User: Which surface of the target does this nanobody cover? The target is a leucine-rich repeat domain-containing protein from Planctomycetota, possibly just one domain of it.

Target sequence: MAGRKTRELMVTGFVLAAIGLPGCGGPEPDAEAKKVAQWVLKAGGTLTVSGAQRRIQSPADLPSGEFAILTIDLSQRPVRDKDLTNLIGLKNLQRLGLYQTEITDKGLKYLSGLQSLTELELSYTSITDKGLAELVKLKNLQKVYLTGTAVTDEGIKKLKEALPSVTVIRL

Starting nanobody: QVQLVESGGGLVQAEGSLRLSCLVSGDIFSRGQLGWYRQAPGKQREFVARINPLAETLYADSVRGRFTISKDNSKKTLYLQMGSLQPEDTAVYYCRLIYRGYYWGQGTQVTVSS

This is the structural model for those sequences.
Amino acid sequence: MAGRKTRELMVTGFVLAAIGLPGCGGPEPDAEAKKVAQWVLKAGGTLTVSGAQRRIQSPADLPSGEFAILTIDLSQRPVRDKDLTNLIGLKNLQRLGLYQTEITDKGLKYLSGLQSLTELELSYTSITDKGLAELVKLKNLQKVYLTGTAVTDEGIKKLKEALPSVTVIRL
Amino acid sequence: QVQLVESGGGLVQAEGSLRLSCLVSGDIFSRGQLGWYRQAPGKQREFVARINPLAETLYADSVRGRFTISKDNSKKTLYLQMGSLQPEDTAVYYCRLIYRGYYWGQGTQVTVSS
Repeated sequence: MAGRKTRELMVTGFVLAAIGLPGCGGPEPDAEAKKVAQWVLKAGGTLTVSGAQRRIQSPADLPSGEFAILTIDLSQRPVRDKDLTNLIGLKNLQRLGLYQTEITDKGLKYLSGLQSLTELELSYTSITDKGLAELVKLKNLQKVYLTGTAVTDEGIKKLKEALPSVTVIRL
Repeated sequence: QVQLVESGGGLVQAEGSLRLSCLVSGDIFSRGQLGWYRQAPGKQREFVARINPLAETLYADSVRGRFTISKDNSKKTLYLQMGSLQPEDTAVYYCRLIYRGYYWGQGTQVTVSS
């Protein structure tokens, strides 16, 4: 149970964004992509990147050239608010998994620049309605998971008013 | 009315053990995220351990391997088994439940003497 369970928690709602479509062209690389990817892997997380079809689980799997980071999963890793500063500047990140991490409302402010983000997993973190105010800056957000957090019905209502297209999952 | 009541604190010698309990009144125990936090003199309250309704656990680095969080849904009780205690573990320990809001206990003092 323990050592393997986190890898699959994000299955629902996650799609490999690295699949290119004819005529679409690839995403522009992220300037600090290799540094960020190495930090994610050192923290025990996984990611997907442009130019690779499989989920990256070790540094040896990273492409040798420039790439964009498309998804990051740090679920159940000892990730704290300040660690999220590593994500600042990513232009292509579509999905971020923070299931059962030490993230609080204070950490969510570091996500405000992730303008490509469409899915955010925050279940079993310590966020509250105050943290939901930071999520309104993520204009492309389509799905957020909030099971087991301290958010209330009122906070969710305000989030949906600010982001009418968002789907909130709170079981 | 949800209330959390910690017990099991006290004075213990270094390398000793204690088991803390947190009894939760109300019917949201099994659906909530439960945890232990602590506050040492002059410091901010800090995370110790959490357990969610799926029994998945998370520990602070400072206690991993020495402390074990567990729960008994039938008794509505959260536990913290603390082993290999050191003076740095001296603090007031608080129980917390999250279910569409936060609920905190009043705390129990743990003092570890050298």

Advisor: It covers a patch of loops. The target offers two tyrosines, Y99 and Y124, a polar stretch at Q100, T101 and E102, and small residues such as S126, G148, T149 and A150, with R170 nearby. The nanobody meets these with its three CDR loops and part of its framework. Numbering is sequential along each chain, without an antibody scheme.

Every structure and outcome here is computed, and none comes from a binding measurement. Each mutant is built on, and compared with, the baseline, meaning the best design so far.

User: What does E56D in the binder's CDR2 do?

Advisor: The mutant is far inferior by the score. Binder E56 rests against target Y99 and hydrogen-bonds to it, while its backbone bonds to target Q100. With aspartate, the prediction finds no reliable placement for the nanobody. The charge is the same but the side chain is one carbon shorter, so lost reach is a plausible cause.

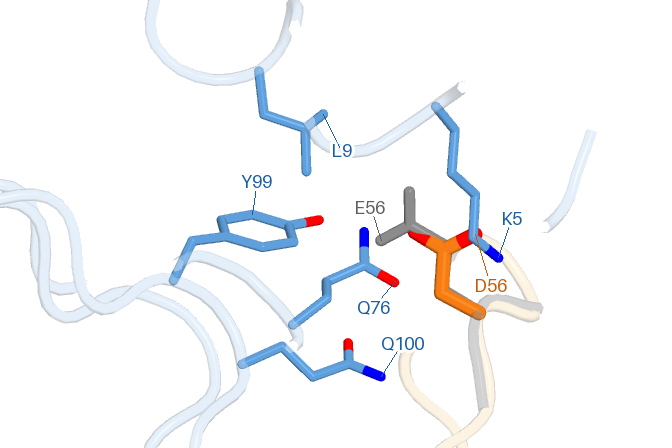
E56D near target Y99 and Q100, with the old side chain gray, the new one orange and target residues blue. These views use one predicted model apiece and draw its polar contacts as dashes; the description keeps to bonds found in a majority of the models.

User: And E56D together with I98F in CDR3?

Advisor: By the score, this pair is also far inferior. Binder I98 lies against target T149 and A150, where a phenyl ring would need more room. The mutant has no dependable binding arrangement, but E56D alone already has that effect, so phenylalanine cannot be judged separately.

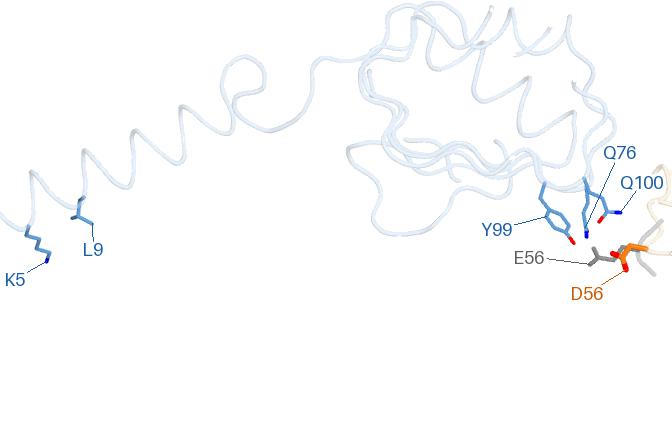
E56D beside target Q76, Y99 and Q100.

User: What about L58F in CDR2?

Advisor: It comes out far inferior by the score. Binder L58 sits against target T101, and with phenylalanine the complex becomes uncertain. Both side chains are hydrophobic, which suggests that the larger, rigid ring is the wrong shape for this spot.

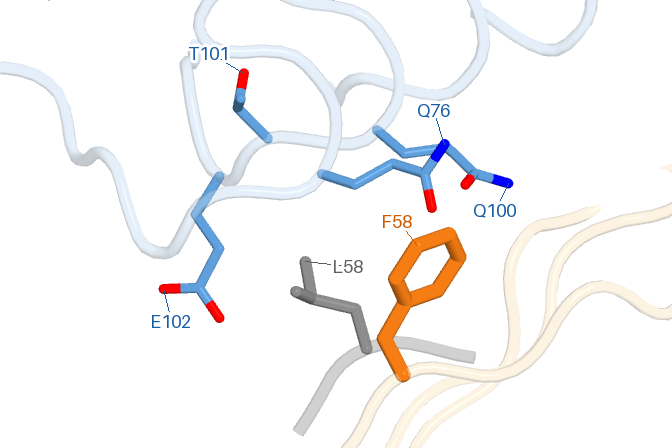
L58F near target Q100, T101 and E102.

User: How do Q33N in CDR1 and Y99F in CDR3 fare together?

Advisor: This mutant is superior by the score, and both changes enter the baseline. Binder Q33 lies against target Y124 and hydrogen-bonds to the backbone of target T125 and G148. The shorter asparagine keeps the packing and bonds to the backbone of Y124 itself. Binder position 99 makes no lasting target contact as either tyrosine or phenylalanine.

Elsewhere, binder E56 gains contact with target Q76, and binder N52 loses a hydrogen bond to target Q100. The contacts make N33 the more obvious candidate for the gain, but neither change is tested alone.

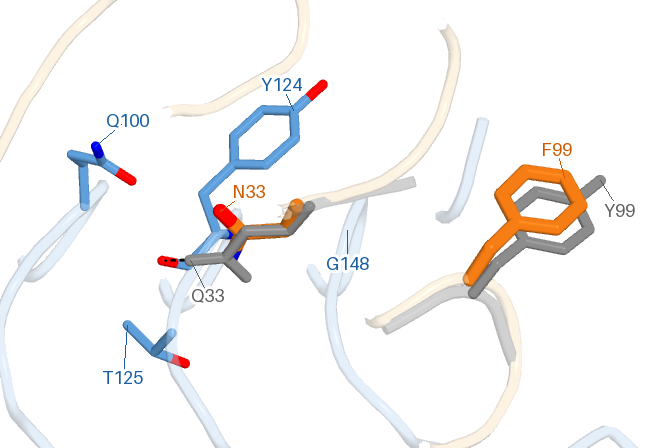
The Q33N, Y99F mutant, with target Q100, Y124, T125 and G148.

User: What does E56D do on this baseline?

Advisor: Again the result is far inferior by the score. The glutamate now touches target Q76 as well as Y99 and Q100, and shortening it leaves no trustworthy pose. The same result on two backgrounds supports the idea that length matters here.

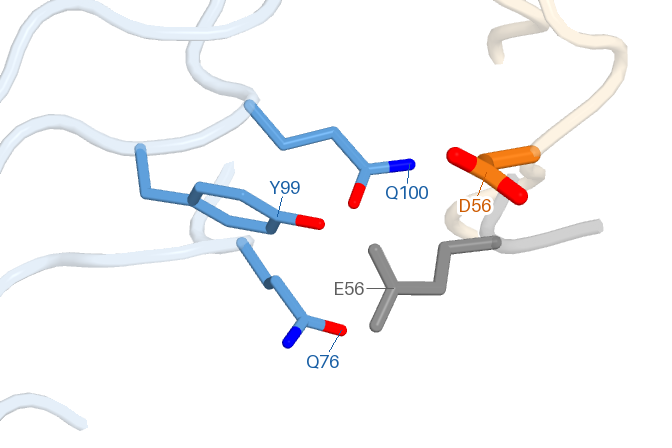
E56D with target Q76, Y99 and Q100.

User: How about E56N with I98L?

Advisor: The score makes this combination far inferior, and no clear docking emerges. Asparagine removes both length and charge from the binder's contact with target Q76 and Y99, while leucine shifts the branch point of the side chain facing target T149 and A150. The aspartate results cast suspicion on position 56, though this pair cannot settle it.

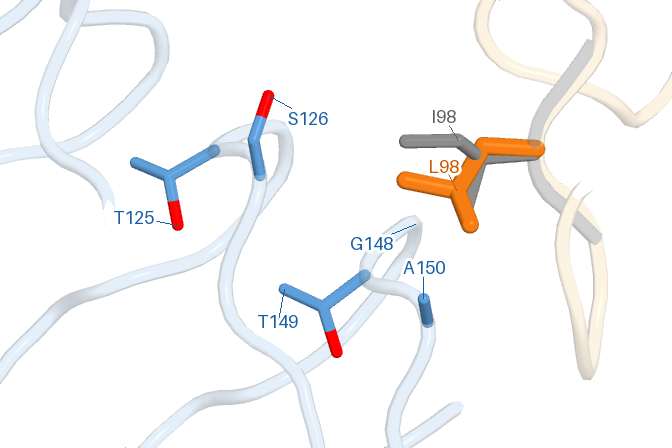
I98L near target S126, T149 and A150.

User: What happens with R100I and Y102Q, both in CDR3?

Advisor: Together they are far inferior by the score. Binder R100 lies against target R170, despite their like charges. Binder Y102 hydrogen-bonds to the backbone of target S126 and, in the starting design, covers target T128 and A150. The mutant removes the charge pairing but also the ring, and its placement is unreliable. Any benefit from relieving repulsion could be hidden by the other losses.

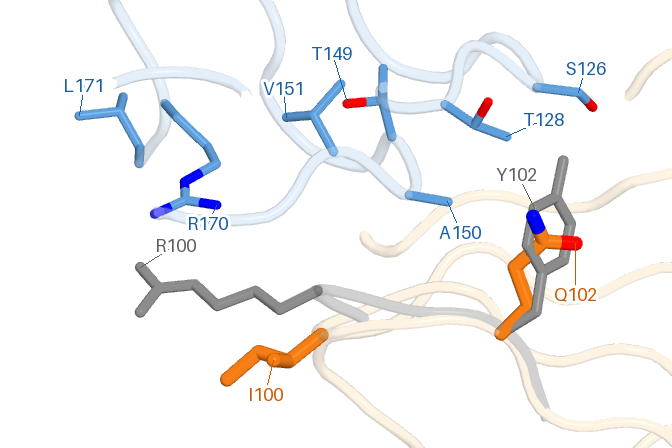
R100I and Y102Q with target S126, T128, A150 and R170.

User: And R50L with L58D in CDR2?

Advisor: That mutant is far inferior by the score, with no convincing complex. Binder R50 hydrogen-bonds to the backbone of target T101 and Y124, which a leucine side chain cannot do. Binder L58 contacts target T101 and E102, so aspartate would bring one negative charge toward another. Either change could be responsible.

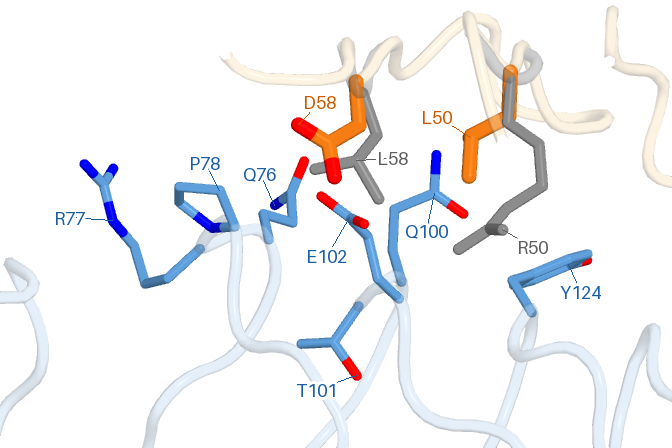
R50L and L58D near target T101, E102 and Y124.

User: What does I98V do?

Advisor: Valine is far inferior by the score. It has just one carbon fewer than the isoleucine that meets target T149 and A150, yet the binding pose becomes doubtful. It may be too short to fill the space against these small residues.

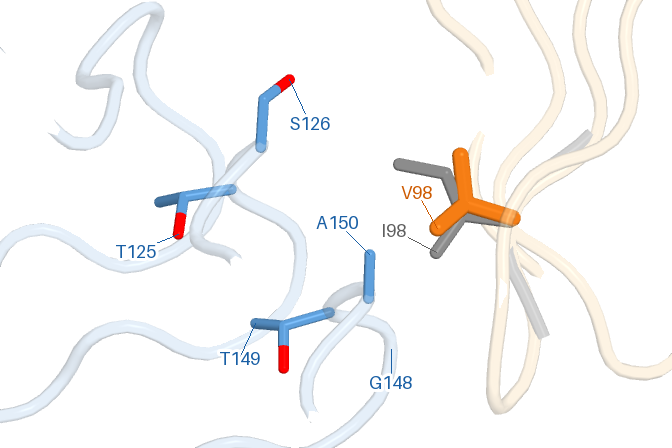
I98V facing target T149 and A150.

User: What about L54D in CDR2?

Advisor: By the score it is far inferior. Binder L54 only grazes target Y99, yet the aspartate mutant has no well-defined placement. So slight a contact does not explain the result. An effect of the new charge on the loop's shape is one guess.

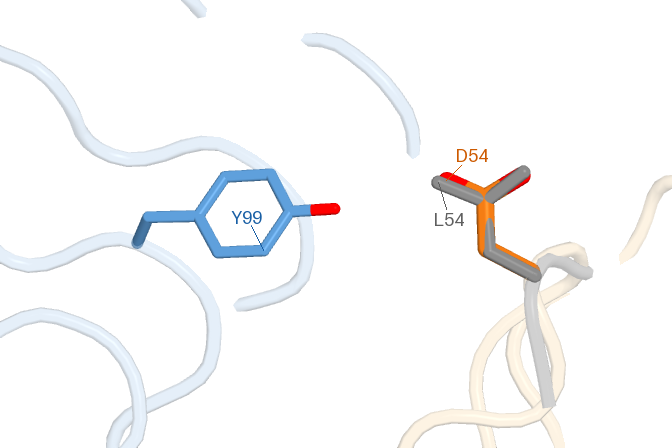
L54D beside target Y99.

User: How does R50K fare?

Advisor: Lysine is far superior by the score, and it joins the baseline. It keeps the arginine's hydrogen bonds to the backbone of target T101 and Y124, adds packing against target Q100, and forms a salt bridge with target E102. Nearby, the binder's framework residue Y37 gains a hydrogen bond to target E102, and binder L58 reaches target P78.

Lysine's compact ammonium group probably fits between the backbone carbonyls and the carboxylate better than arginine's broad, flat guanidinium. As a single change, it can take the credit.

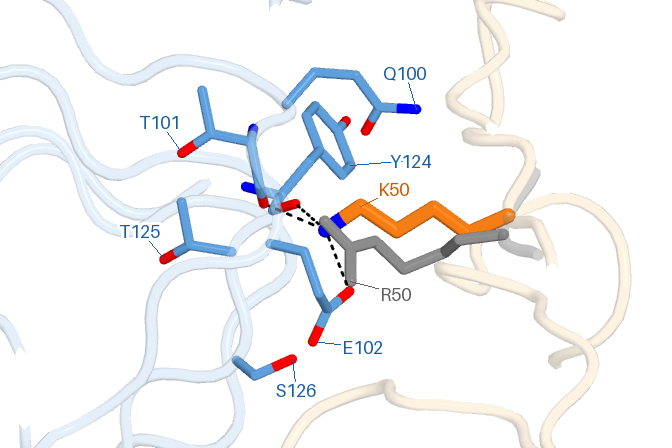
R50K among target Q100, T101, E102 and Y124.

User: What about R96G in CDR3?

Advisor: This one is far inferior by the score. Binder R96 hydrogen-bonds to target S126 in the starting design, but in this baseline it only brushes S126 and target E102. With glycine, the docking is unresolved. Those light contacts hardly account for that, so the arginine may help by supporting CDR3 or supplying positive charge near E102.

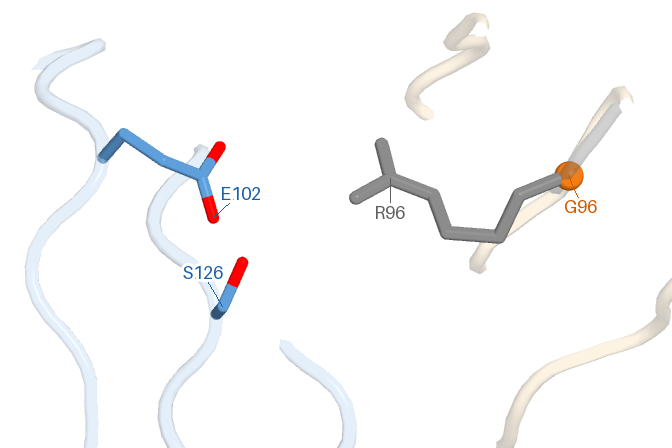
R96G near target E102 and S126.

User: And N52L in CDR2 with Y102K in CDR3?

Advisor: The pair proves far inferior by the score and yields no credible pose. Binder N52 nestles against target Q100 and Y124, where leucine would replace a polar amide with hydrocarbon. Lysine removes the binder ring that lies on target A150 and the hydroxyl suited to bonding with the target's S126 backbone. Both mutants lacking binder Y102 do badly, but each carries a second change.

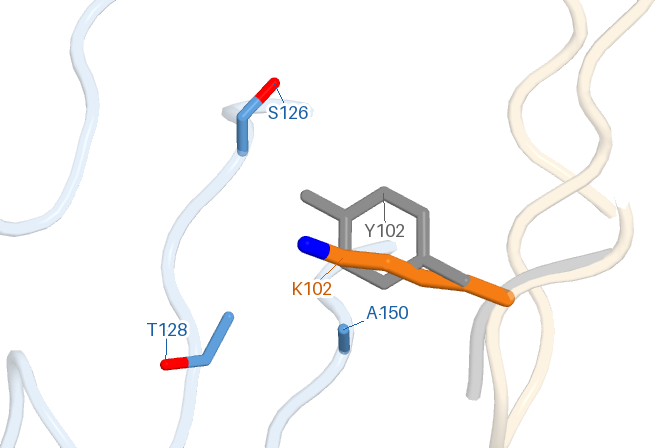
Y102K with target S126, T128 and A150.

User: What do N33L in CDR1 and I51E in CDR2 do?

Advisor: They leave the design far inferior by the score, its position on the target uncertain. In this baseline, binder N33 rests on target Y124 and hydrogen-bonds to the backbone of target G148, a bond leucine's side chain cannot make. Binder I51 has no persistent target contact, but it usually faces inward in nanobodies, where a charge could disturb the fold. The two effects cannot be separated.

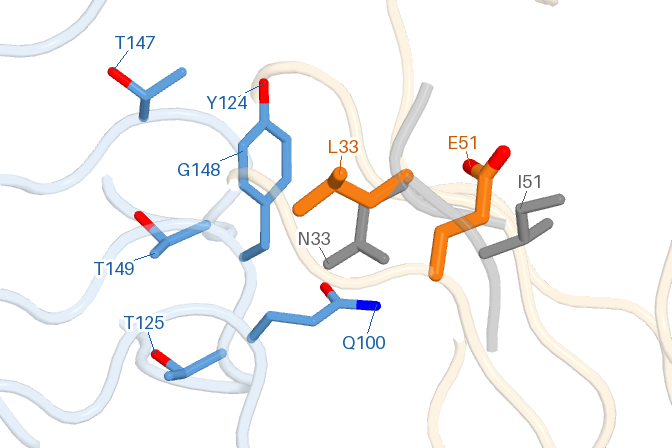
The N33L, I51E mutant, with target Y124, T125 and G148.

User: How about L58M?

Advisor: Methionine is inferior by the score. Binder L58 now contacts target R77, P78, T101 and E102, whereas methionine keeps only P78 and T101. Taken with the phenylalanine result, this suggests that leucine's compact, branched shape matters beyond its hydrophobicity.

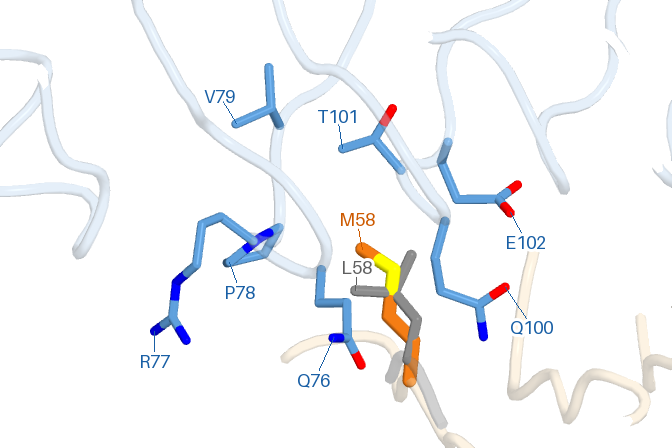
L58M among target R77, P78, T101 and E102.

User: What does I98L do alone?

Advisor: It is about level by the score, so the baseline keeps isoleucine. Leucine retains the contacts with target T149 and A150 and adds target S126. Binder R100 and G101 gain backbone-to-backbone hydrogen bonds with target T149 and A150 respectively, while binder Y102 loses its bond to the target's S126 backbone. These gains and losses seem to cancel. This also points to E56N as the problem in the earlier pair, although the baseline differs.

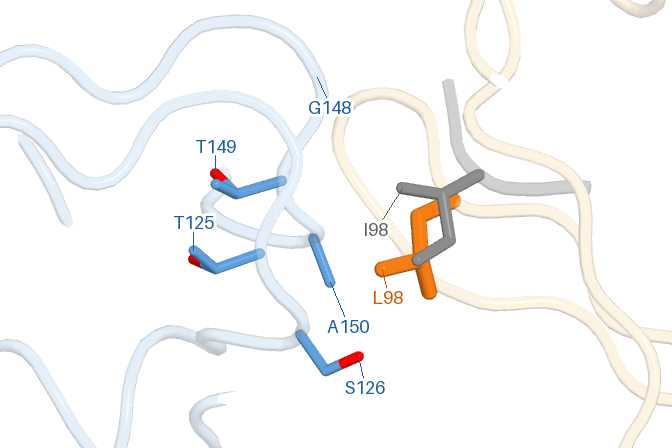
I98L with target S126, T149 and A150.

User: Which design is best overall?

Advisor: The one carrying Q33N, R50K and Y99F. It is far superior to the start by the score, and its interface is predicted with confidence.

Final nanobody: QVQLVESGGGLVQAEGSLRLSCLVSGDIFSRGNLGWYRQAPGKQREFVAKINPLAETLYADSVRGRFTISKDNSKKTLYLQMGSLQPEDTAVYYCRLIFRGYYWGQGTQVTVSS

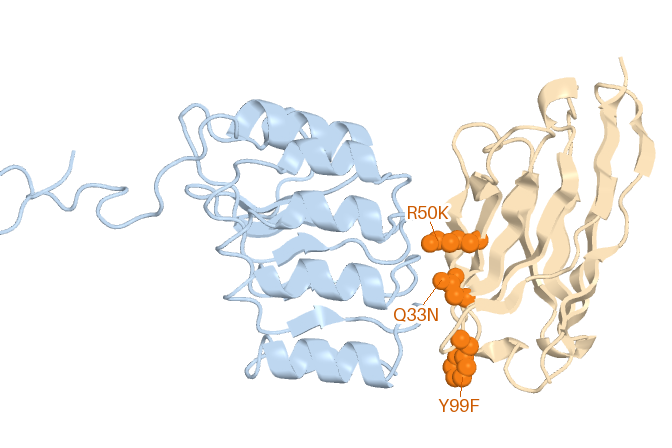
The final complex, with the target pale blue, the binder pale orange and the side chains that differ from the start as orange spheres.

User: What does this target want from a binder?

Advisor: The predictions favor lysine at binder position 50, bonding to the backbone of target T101 and Y124 and pairing with target E102, which binder Y37 and F47 also contact. They favor the full length of glutamate at binder 56 for target Q76 and Y99, leucine at 58 for the patch around target P78 and T101, and isoleucine or leucine at 98 for target T149 and A150.

Binder N33, N52 and P53 gather around target Y124, and binder Y102 meets target S126 and A150. The polar amides and the tyrosine look worth keeping, though the evidence comes only from paired changes.

The predictions argue against shortening binder 56 or 98, putting phenylalanine or methionine at 58, placing aspartate at 54, or stripping R96 to glycine. Those last two show that a residue with little target contact is not necessarily free to change.